User: How should an antibody meet a lysine that shares its helix end with several acids? That is the puzzle posed by Rpo4, a subunit of archaeal RNA polymerase. Target: MAKIKRMDPITTAEARTLLEREEENLNTFQEDVLRYLRKFSKLGEEKAKELVERLEKDFNIDKYVAVQIVNIMPEDVNTLKVLLPTGLLISEDTLKKIVDVISEYREK
The antibody is an Fv, a VH paired with a VL, and residues are numbered straight along each chain. Starting design: VH: QVQLQESGAEVMKPGASVKISCKATGYTSTSNFMEWVKQRPGHGLEWIGEIIPDDGDTYYNEKFKGKATFTADTSSNTAYMQLSSLTSEDSAVYYCARRIRGIPYWGQGTTLTVSS VL: DIELTQSPATLSVTPGDSVSLSCRASQSVGTSLHWYQQKSHESPRLLIKYVNMLESGIPSRFSGSGSGTDFTLSINSVETEDFGMYFCQQVRSNPRTFGGGTKLEIK

Here is the predicted structure of the unmutated complex.
């Protein structure tokens, strides 16, 4: 059995890129996962990585939460709030900025 | 500290093409944007577009499609903008900026003069 | 494209005066508005991001306010190093666009 030393979250965009690099060597399960990722991934890998980093470093959002936010790409404050841990206090002004930062990455 | 060095001033004839370089030095993170801005006296600042060097993805302001072309060489940390079919309207100072987590780090500007 | 209109075009003041510069967008940009300073023969310098977030190293006499379509850059007690051009920029929609600028000059 392989030993898991650490599990770090990655975005669906990053996972898609990893599987696409090995597309000719995928087993059936991995092919199904890639099909899902192609259908639901909303950003390219590089944009997703930078947006996660930005949410972590500039808005002090835990990496697991930041990855969820980037996977969903919420369009408004109310949807963003659903993704945040209960009891996390972020001002309405800051929530609006986070939504606007997310929208900078959405266009294409 | 990120520092950007643009290529030197250029004097060109109408109809020619020019390639402006923008080299980033110093510590940088991955997943960065390089953007380009035109400044003419009396016309203010115009955003030309952007490139993500790591994957080559680009966005061009419609006003500059066919005029400007972005490329990047990640091994040398250098981005390029080529301007084609030069006219006197292309005479300007051109800035590159590396945008890291939304913060632009500007080059010194490249002055382009197009004269007949 | 989102058009940004800055006013006034020129603002003549004495050091120590407090001033406000206006930026008006042709459609809502939410909070996606930045302010830059540019002195003669220099690159633009980011002052304020997202309406009111002061960039590191920028004096606290600079502040920003507004949302949507109407934005203001305020300078409390202008100093001699503050003279130059000021631009707003929207980053809500590509192409990103800049205002025409306000020249802050000594009276």
What does the site look like?

Expert: The lysine is the target's K97. Near it lie D100, E104 and, from another helix, D58, while a second patch holds E46, K47, E50, E53 and R54. In the starting model the VL covers the first patch: its Y50 reaches R54, K97, V101 and E104, and its R92 pairs with D100. The VH covers the second, with F33 against K47, E50 and Y105. All of this is computed, not measured: a structure prediction model supplies the poses, and its confidence in each interface is the basis for every predicted gain or loss.

User: The first design changes four VH residues: T30S in CDR-H1, Y59I in CDR-H2, and R101P and G102P in CDR-H3. How does it fare?

Expert: It comes out ahead in the prediction and becomes the parent. R101 had a salt bridge with the target's D58, but also sat close to K57, a like charge. P101 keeps only contact with K57, and neither I59 nor P102 has a steady contact. Meanwhile S30 hydrogen-bonds to the target's E53, S29 does the same, and S31 and R99 both engage E50. The VL loses two links to E104, from Y50 and R96. Swapping one arginine's mixed surroundings for several polar contacts with acids may be what helps, but the four mutations can't be separated.

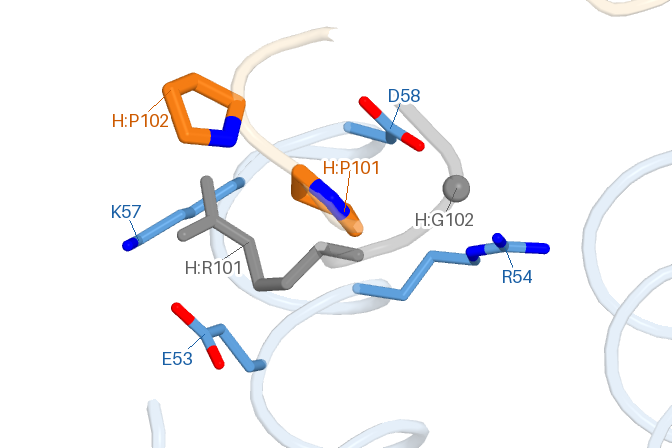
Close-up of VH R101P and G102P, old side chains gray and new ones orange, with the target's E53, R54, K57 and D58 in blue; the old binder is laid onto the new pose. In every panel, a dashed line is a polar contact in that particular model; the description keeps to bonds found in a majority of the models.

User: Next, a single mutation in CDR-L3: VL V91S. What does it do?

Expert: It is predicted to be advantageous, and S91 is carried forward. V91 only grazes the target's E104, whereas S91 hydrogen-bonds to it. Y50 of the VL regains its own hydrogen bond to E104, and N94 now bonds to the backbone of the target's K108. The likely reason is polarity: valine's side chain cannot hydrogen-bond to an acid, and serine's can.

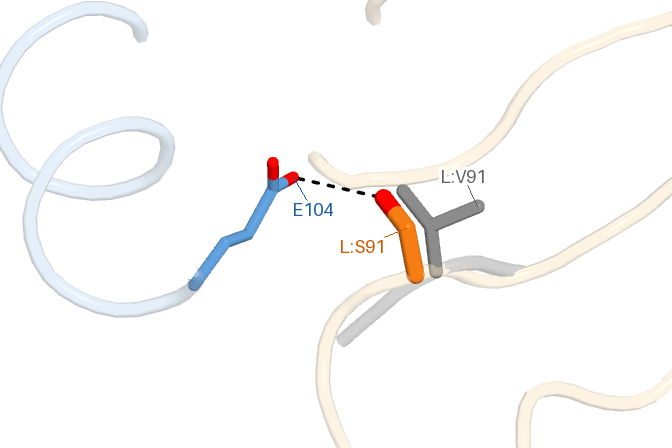
Close-up of VL V91S with the target's E104.

User: What about VH N32E, in CDR-H1?

Expert: This design ranks lower, so the parent stays. Residue 32 has no steady contact with the target either before or after. The losses are around it: S30 and S31 drop hydrogen bonds to the target's E53 and E50, and I52 no longer rests against K47. An added negative charge near so acidic a patch is a plausible cause, though an indirect one.

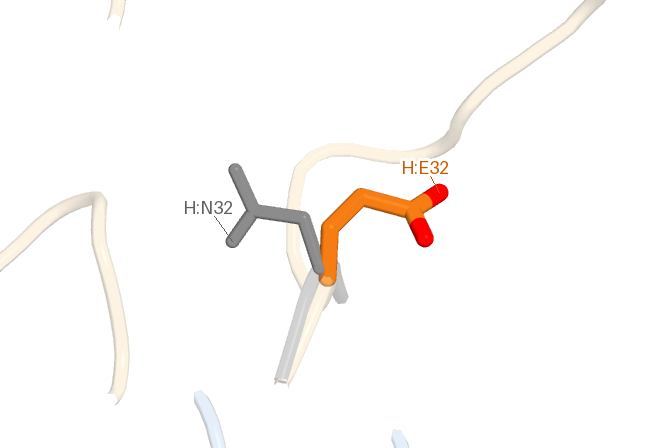
Close-up of VH N32E; no target residue is close enough to be drawn.

User: The following design combines VH S31N in CDR-H1, VH P101H in CDR-H3, VL T31D in CDR-L1 and VL R92Y in CDR-L3. Does it hold up?

Expert: No, it is predicted to be severely damaging, and the parent is kept. In the parent, VH S31 bonds to the target's E50, VL T31 bonds to D100 and touches K97, and VL R92 forms a salt bridge with D100; P101 has no steady contact. The model cannot place the new side chains reliably, so their contacts can't be read. One concern is charge: T31D sets an acid facing D100 while R92Y removes the positive partner. The blame can't be divided from this design alone.

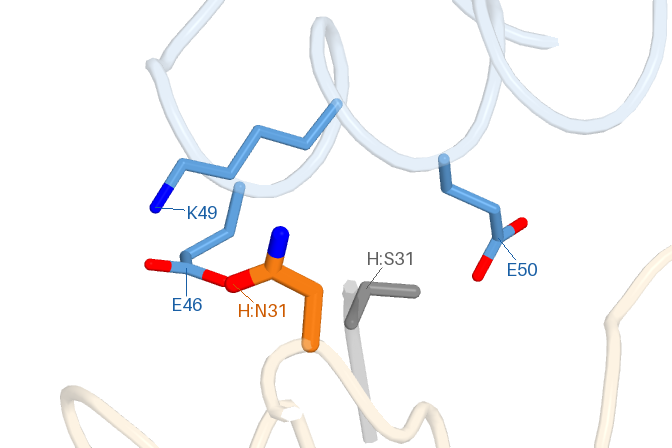
Close-up of VH S31N with the target's E46, K49 and E50, the variant laid onto the earlier design's pose.

User: Two histidines come next, both in the VL: T31H in CDR-L1 and N94H in CDR-L3. What is predicted?

Expert: A large predicted loss, so neither is kept. Yet the contacts look respectable. H31 keeps the hydrogen bonds to the target's D100 and touches K96 as well as K97. H94 gives up the bond to the K108 backbone but bonds to E107 instead. The visible cost is across the interface, where VH S29 and S30 lose hydrogen bonds to E53. That hardly explains so big a drop, and the contacts leave the cause open.

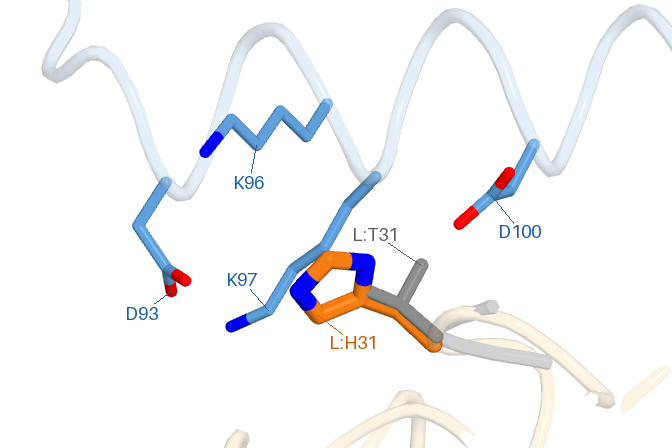
Close-up of VL T31H with the target's D93, K96, K97 and D100.

User: Now a broader change: VH F33T in CDR-H1, with VL T31V, Y50W and S91E in CDR-L1, L2 and L3. How does that rank?

Expert: Far lower than the parent, which remains in place. The parent's F33 lies against the target's E46, K47 and E50. Its VL Y50 hydrogen-bonds to R54 and E104 while covering K97 and V101, and its S91 also bonds to E104. With the mutations, no dependable pose emerges. S91E would bring an acid toward the acidic E104, a probable source of repulsion, but any of the four could contribute.

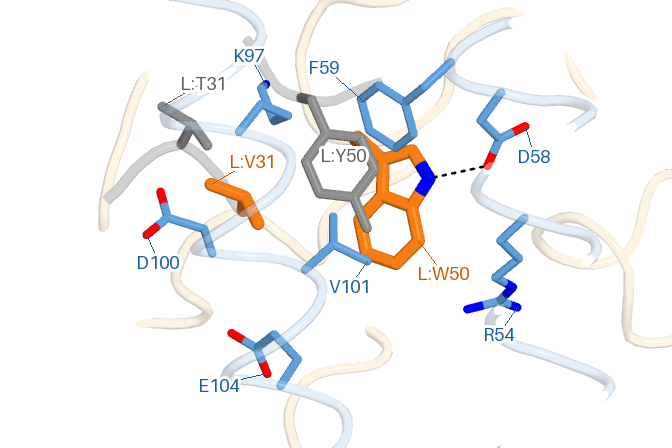
Close-up of VL Y50W and T31V with the target's R54, D58, F59, K97, D100, V101 and E104.

User: What if VH S31G in CDR-H1 is paired with VH I100Q in CDR-H3?

Expert: The pair is tolerated: predicted binding is about level, and the parent is unchanged. That is instructive, because contacts do disappear. S31 loses its hydrogen bond to the target's E50, S29 and S30 lose theirs to E53, and F33 no longer touches E46. Q100 merely brushes E50, much as I100 brushed R54. The prediction evidently doesn't hinge on these CDR-H1 hydrogen bonds.

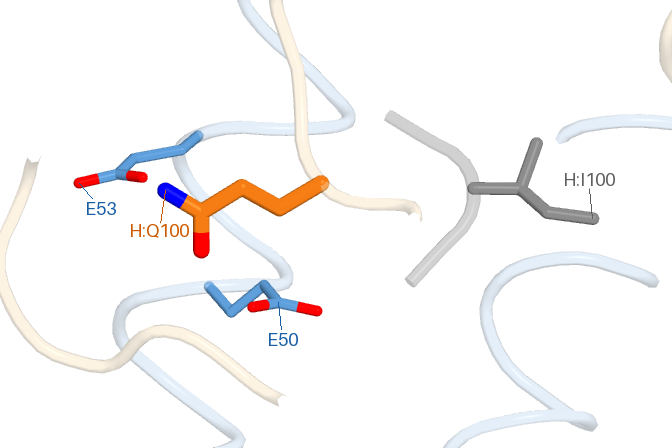
Close-up of VH I100Q with the target's E50 and E53, the old binder laid onto the new pose.

User: And a small step in CDR-L3, VL S93T?

Expert: It is neutral in the prediction, and S93 stays. Serine and threonine alike only skim the target's E107. They share a hydroxyl and differ by one methyl group, so little change at a marginal contact is unsurprising.

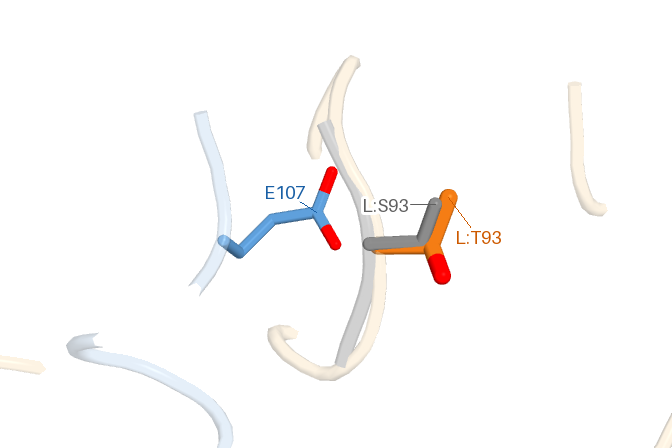
Close-up of VL S93T with the target's E107.

User: Next are VH S30D in CDR-H1 and VL Y50P in CDR-L2. What happens?

Expert: They are predicted to diminish binding sharply, and the parent stands. S30 hydrogen-bonds to the target's E53, and Y50 spans R54, K97, V101 and E104. The mutant's pose is too uncertain to show what replaces those contacts. Proline lacks tyrosine's ring and hydroxyl, so it can't do Y50's job, while S30D points an acid at an acid. Both are reasonable suspects; neither is isolated.

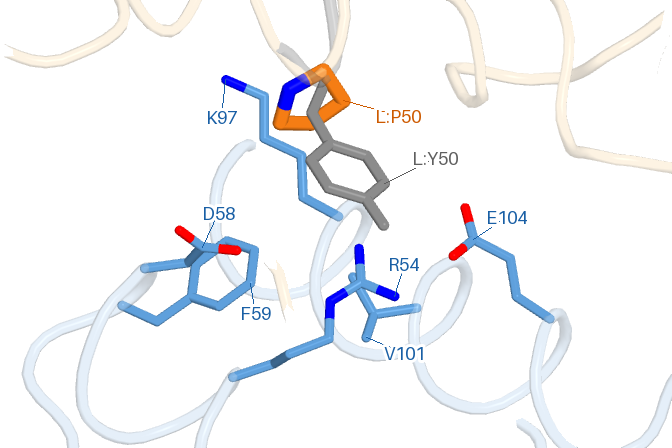
Close-up of VL Y50P with the target's R54, D58, F59, K97, V101 and E104, the variant laid onto the earlier design's pose.

User: A design with four VL mutations follows: T31W in CDR-L1, M53Y in CDR-L2, and S91H and S93N in CDR-L3. Does the VL accept them?

Expert: Not in the prediction, where the design falls far behind the parent and is dropped. T31 and S91 hydrogen-bond to the target's D100 and E104, and M53 lies over D58, F59 and K97. S93 has only a glancing contact. The mutant interface isn't predicted firmly enough to interpret. Bulk may be the trouble, since three of the four sites take on an aromatic ring, but the mutations arrive together.

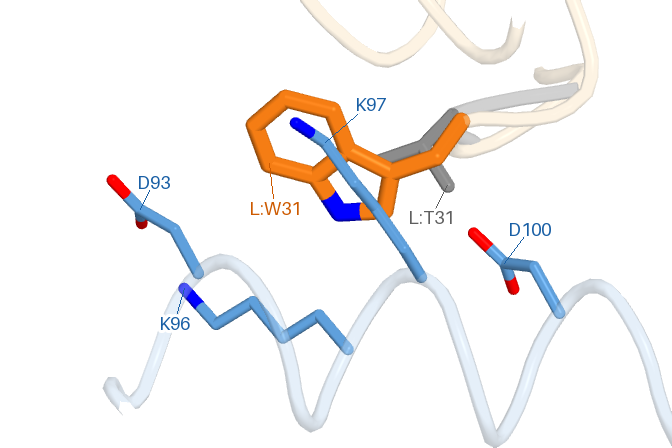
Close-up of VL T31W with the target's D93, K96, K97 and D100, the variant laid onto the earlier design's pose.

User: What about larger aromatics on the VH? This design has Y27H and F33W in CDR-H1 and I52Y in CDR-H2, plus VL G30D in CDR-L1.

Expert: It is predicted to be strongly damaging, and none of it is carried forward. F33 and I52 sit side by side on the target's K47 and E46, and the new side chains there are bigger. Y27 has no steady contact, while G30 skims D100, where an added acid would meet a like charge. Crowding and repulsion are both possible, but the uncertain pose can't decide between them.

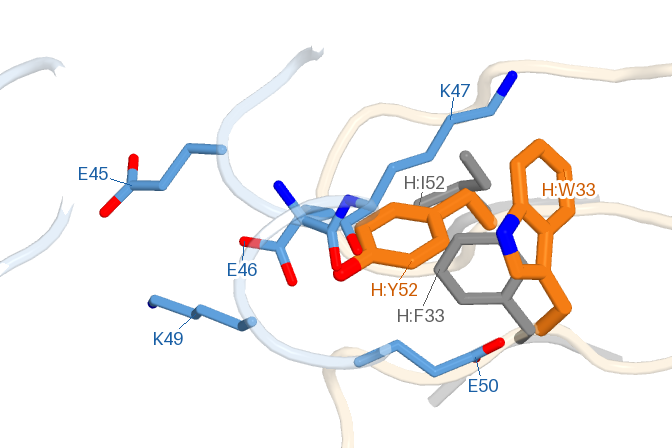
Close-up of VH F33W and I52Y with the target's E45, E46, K47, K49 and E50, the variant laid onto the earlier design's pose.

User: Then VH R99M in CDR-H3 together with VL Y50H in CDR-L2?

Expert: This one ranks lower, and the parent holds. R99 makes a salt bridge with the target's E50; M99 still touches E50 but has no charge to offer it. Y50H keeps contact with K97 while losing R54, V101 and E104. Both changes thin out the interface, so the loss is readable even though its shares are not.

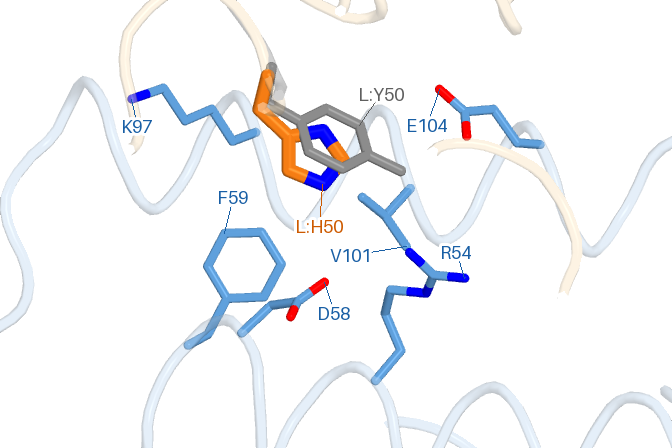
Close-up of VL Y50H with the target's R54, D58, F59, K97, V101 and E104.

User: How does VH D55E in CDR-H2 do on its own?

Expert: It is tolerated, with no real change predicted, so D55 remains in the parent. E55 reaches the target's E46 more fully than D55 does, but as one acid beside another. Nearby, S29 loses its hydrogen bond to E53 and I52 its contact with K47. The longer side chain's extra reach is probably offset by like charge.

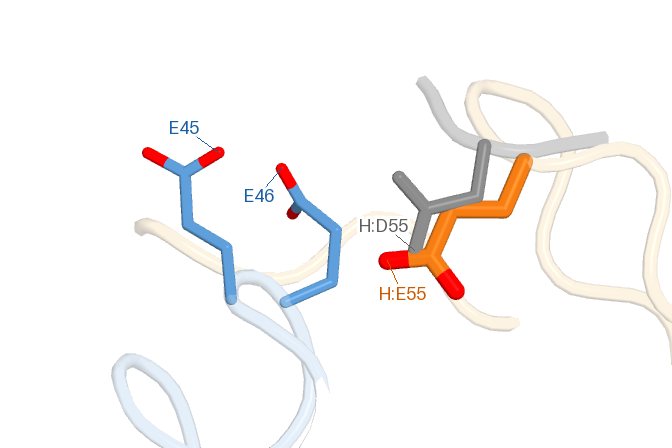
Close-up of VH D55E with the target's E45 and E46.

User: VL R92Y, in CDR-L3, now appears alone. What does it do?

Expert: Alone, it brings a large predicted loss, and R92 is retained. The salt bridge with the target's D100 vanishes, and Y92 finds no steady contact in its place. Tyrosine carries no positive charge, the likely heart of the matter. The same mutation was in the earlier design with S31N, P101H and T31D, so it could account for much of that failure.

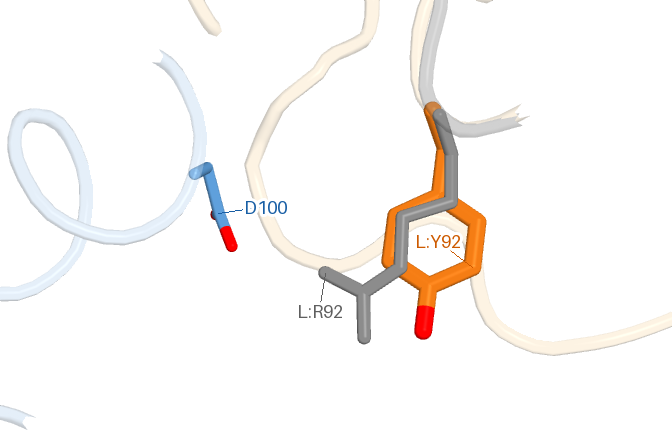
Close-up of VL R92Y with the target's D100.

User: And VL S91Y, at the position where serine replaced valine?

Expert: It falls far behind in the prediction, and S91 stays. Y91 loses the hydrogen bond to the target's E104 and merely grazes it, and the whole pose shifts. On the VH side, R99 now pairs with E104, but S29 and S30 let go of E53. Tyrosine has a hydroxyl too, so polarity isn't enough here; its size is the likelier problem.

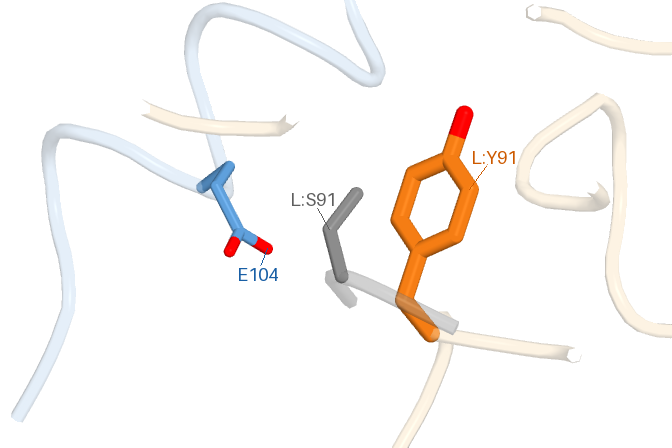
Close-up of VL S91Y with the target's E104.

User: The next design has VH S30Y in CDR-H1, VH P102R in CDR-H3, VL T31W in CDR-L1 and VL Y50E in CDR-L2. How does it rank?

Expert: Much lower, leaving the parent as it was. S30, T31 and Y50 all contact the target in the parent, at E53, at K97 and D100, and across R54 to E104 respectively; P102 doesn't. No trustworthy pose shows what the replacements do. Y50E would lose the aromatic ring and place a negative charge near E104, a likely handicap, though not a proven culprit among four.

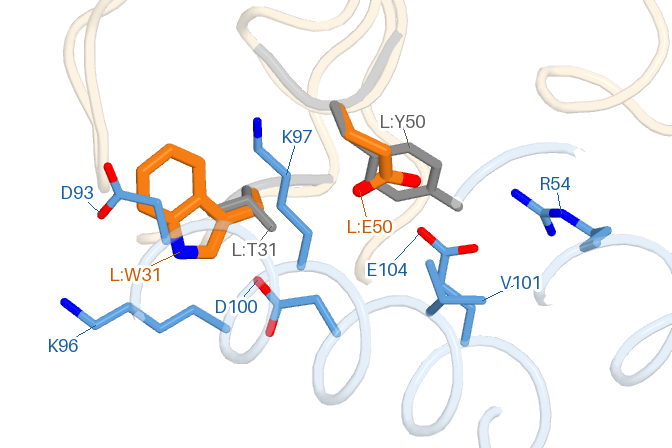
Close-up of VL Y50E and T31W with the target's R54, D93, K96, K97, D100, V101 and E104, the variant laid onto the earlier design's pose.

User: What if VH D55E returns, this time with VH F33I in CDR-H1?

Expert: The pair is predicted to boost binding, and it becomes the new parent. I33 still rests against the target's E46 and K47, though it gives up E50. E55 now hydrogen-bonds to the backbone of E46, and VH E50 gains a salt bridge with the target's K47. Since D55E alone made no real difference, the gain points to F33I or to the two acting together. A smaller greasy side chain may simply fit better beside K47.

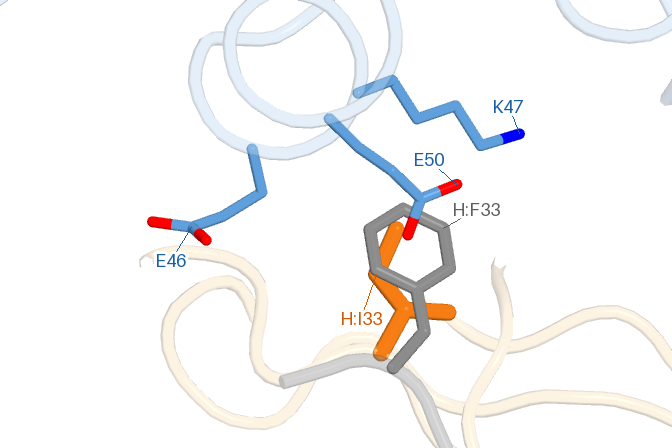
Close-up of VH F33I with the target's E46, K47 and E50.

User: From that parent, what does VL N94D in CDR-L3 do?

Expert: It comes out behind in the prediction, so N94 is kept. N94 uses its own backbone to hydrogen-bond to the target's E107 and its side chain to bond to the K108 backbone. D94 has neither contact, and VH I59 also loses its place against K108. Asparagine and aspartate are nearly the same size, so the new negative charge close to E107 is the likely cause.

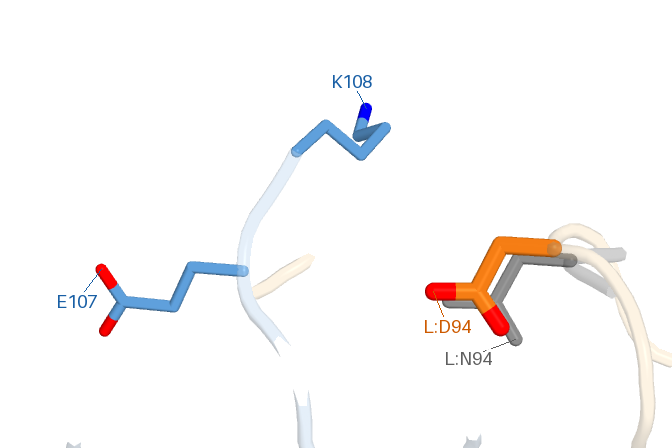
Close-up of VL N94D with the target's E107 and K108.

User: So which design leads overall?

Expert: The one that brought in VH F33I and D55E, on top of VH T30S, Y59I, R101P and G102P and VL V91S. It is predicted to bind far better than the starting design, with a confidently modelled interface. Whether it binds in reality is unknown.
Final design: VH: QVQLQESGAEVMKPGASVKISCKATGYTSSSNIMEWVKQRPGHGLEWIGEIIPDEGDTIYNEKFKGKATFTADTSSNTAYMQLSSLTSEDSAVYYCARRIPPIPYWGQGTTLTVSS VL: DIELTQSPATLSVTPGDSVSLSCRASQSVGTSLHWYQQKSHESPRLLIKYVNMLESGIPSRFSGSGSGTDFTLSINSVETEDFGMYFCQQSRSNPRTFGGGTKLEIK

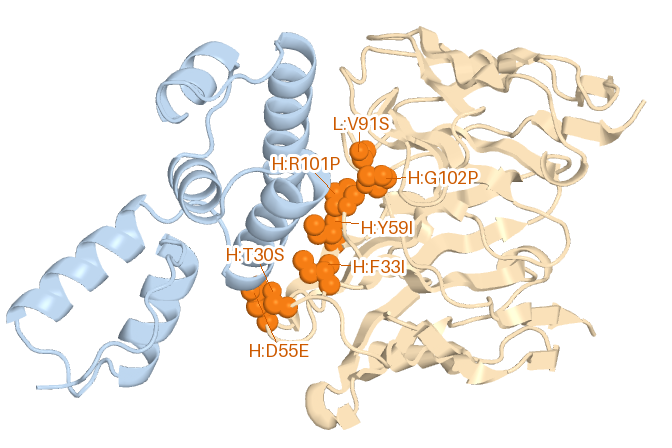
The whole final complex, target pale blue and binder pale orange, with the side chains that differ from the start as orange spheres.

User: What, then, does this target want from a binder?

Expert: The predictions favor a VL that answers the acids around K97. The clearest need is a positive charge at VL 92, where R92 pairs with the target's D100 and tyrosine alone costs a great deal. VL 91 should be small and polar to bond to E104: serine beats valine, and tyrosine is far worse. VL 94 favors a neutral N94 near E107 and K108 over an acid.

VL Y50 and T31 look important as well. Y50 covers K97 and V101 and bonds to E104, while T31 bonds to D100. Every replacement tried at either position ranks lower, but always alongside other mutations, so that evidence is weaker.

On the VH, a compact greasy pair, I33 and I52, suits the target's E46 and K47. F33W and I52Y appear only in a failed combination, so the case against bulk there is tentative. R99 offers a positive charge to the target's E50, and losing it coincides with a predicted loss, though Y50H came with it. Other spots are forgiving: VL S93T is neutral, as is VH S31G with I100Q, and VH 55 takes D or E.

Above all, be wary of adding acids. N32E and N94D each lower the ranking alone, and most other new acids sit in designs that fail. D55E is the exception, so what matters is where the charge lands, not a blanket ban.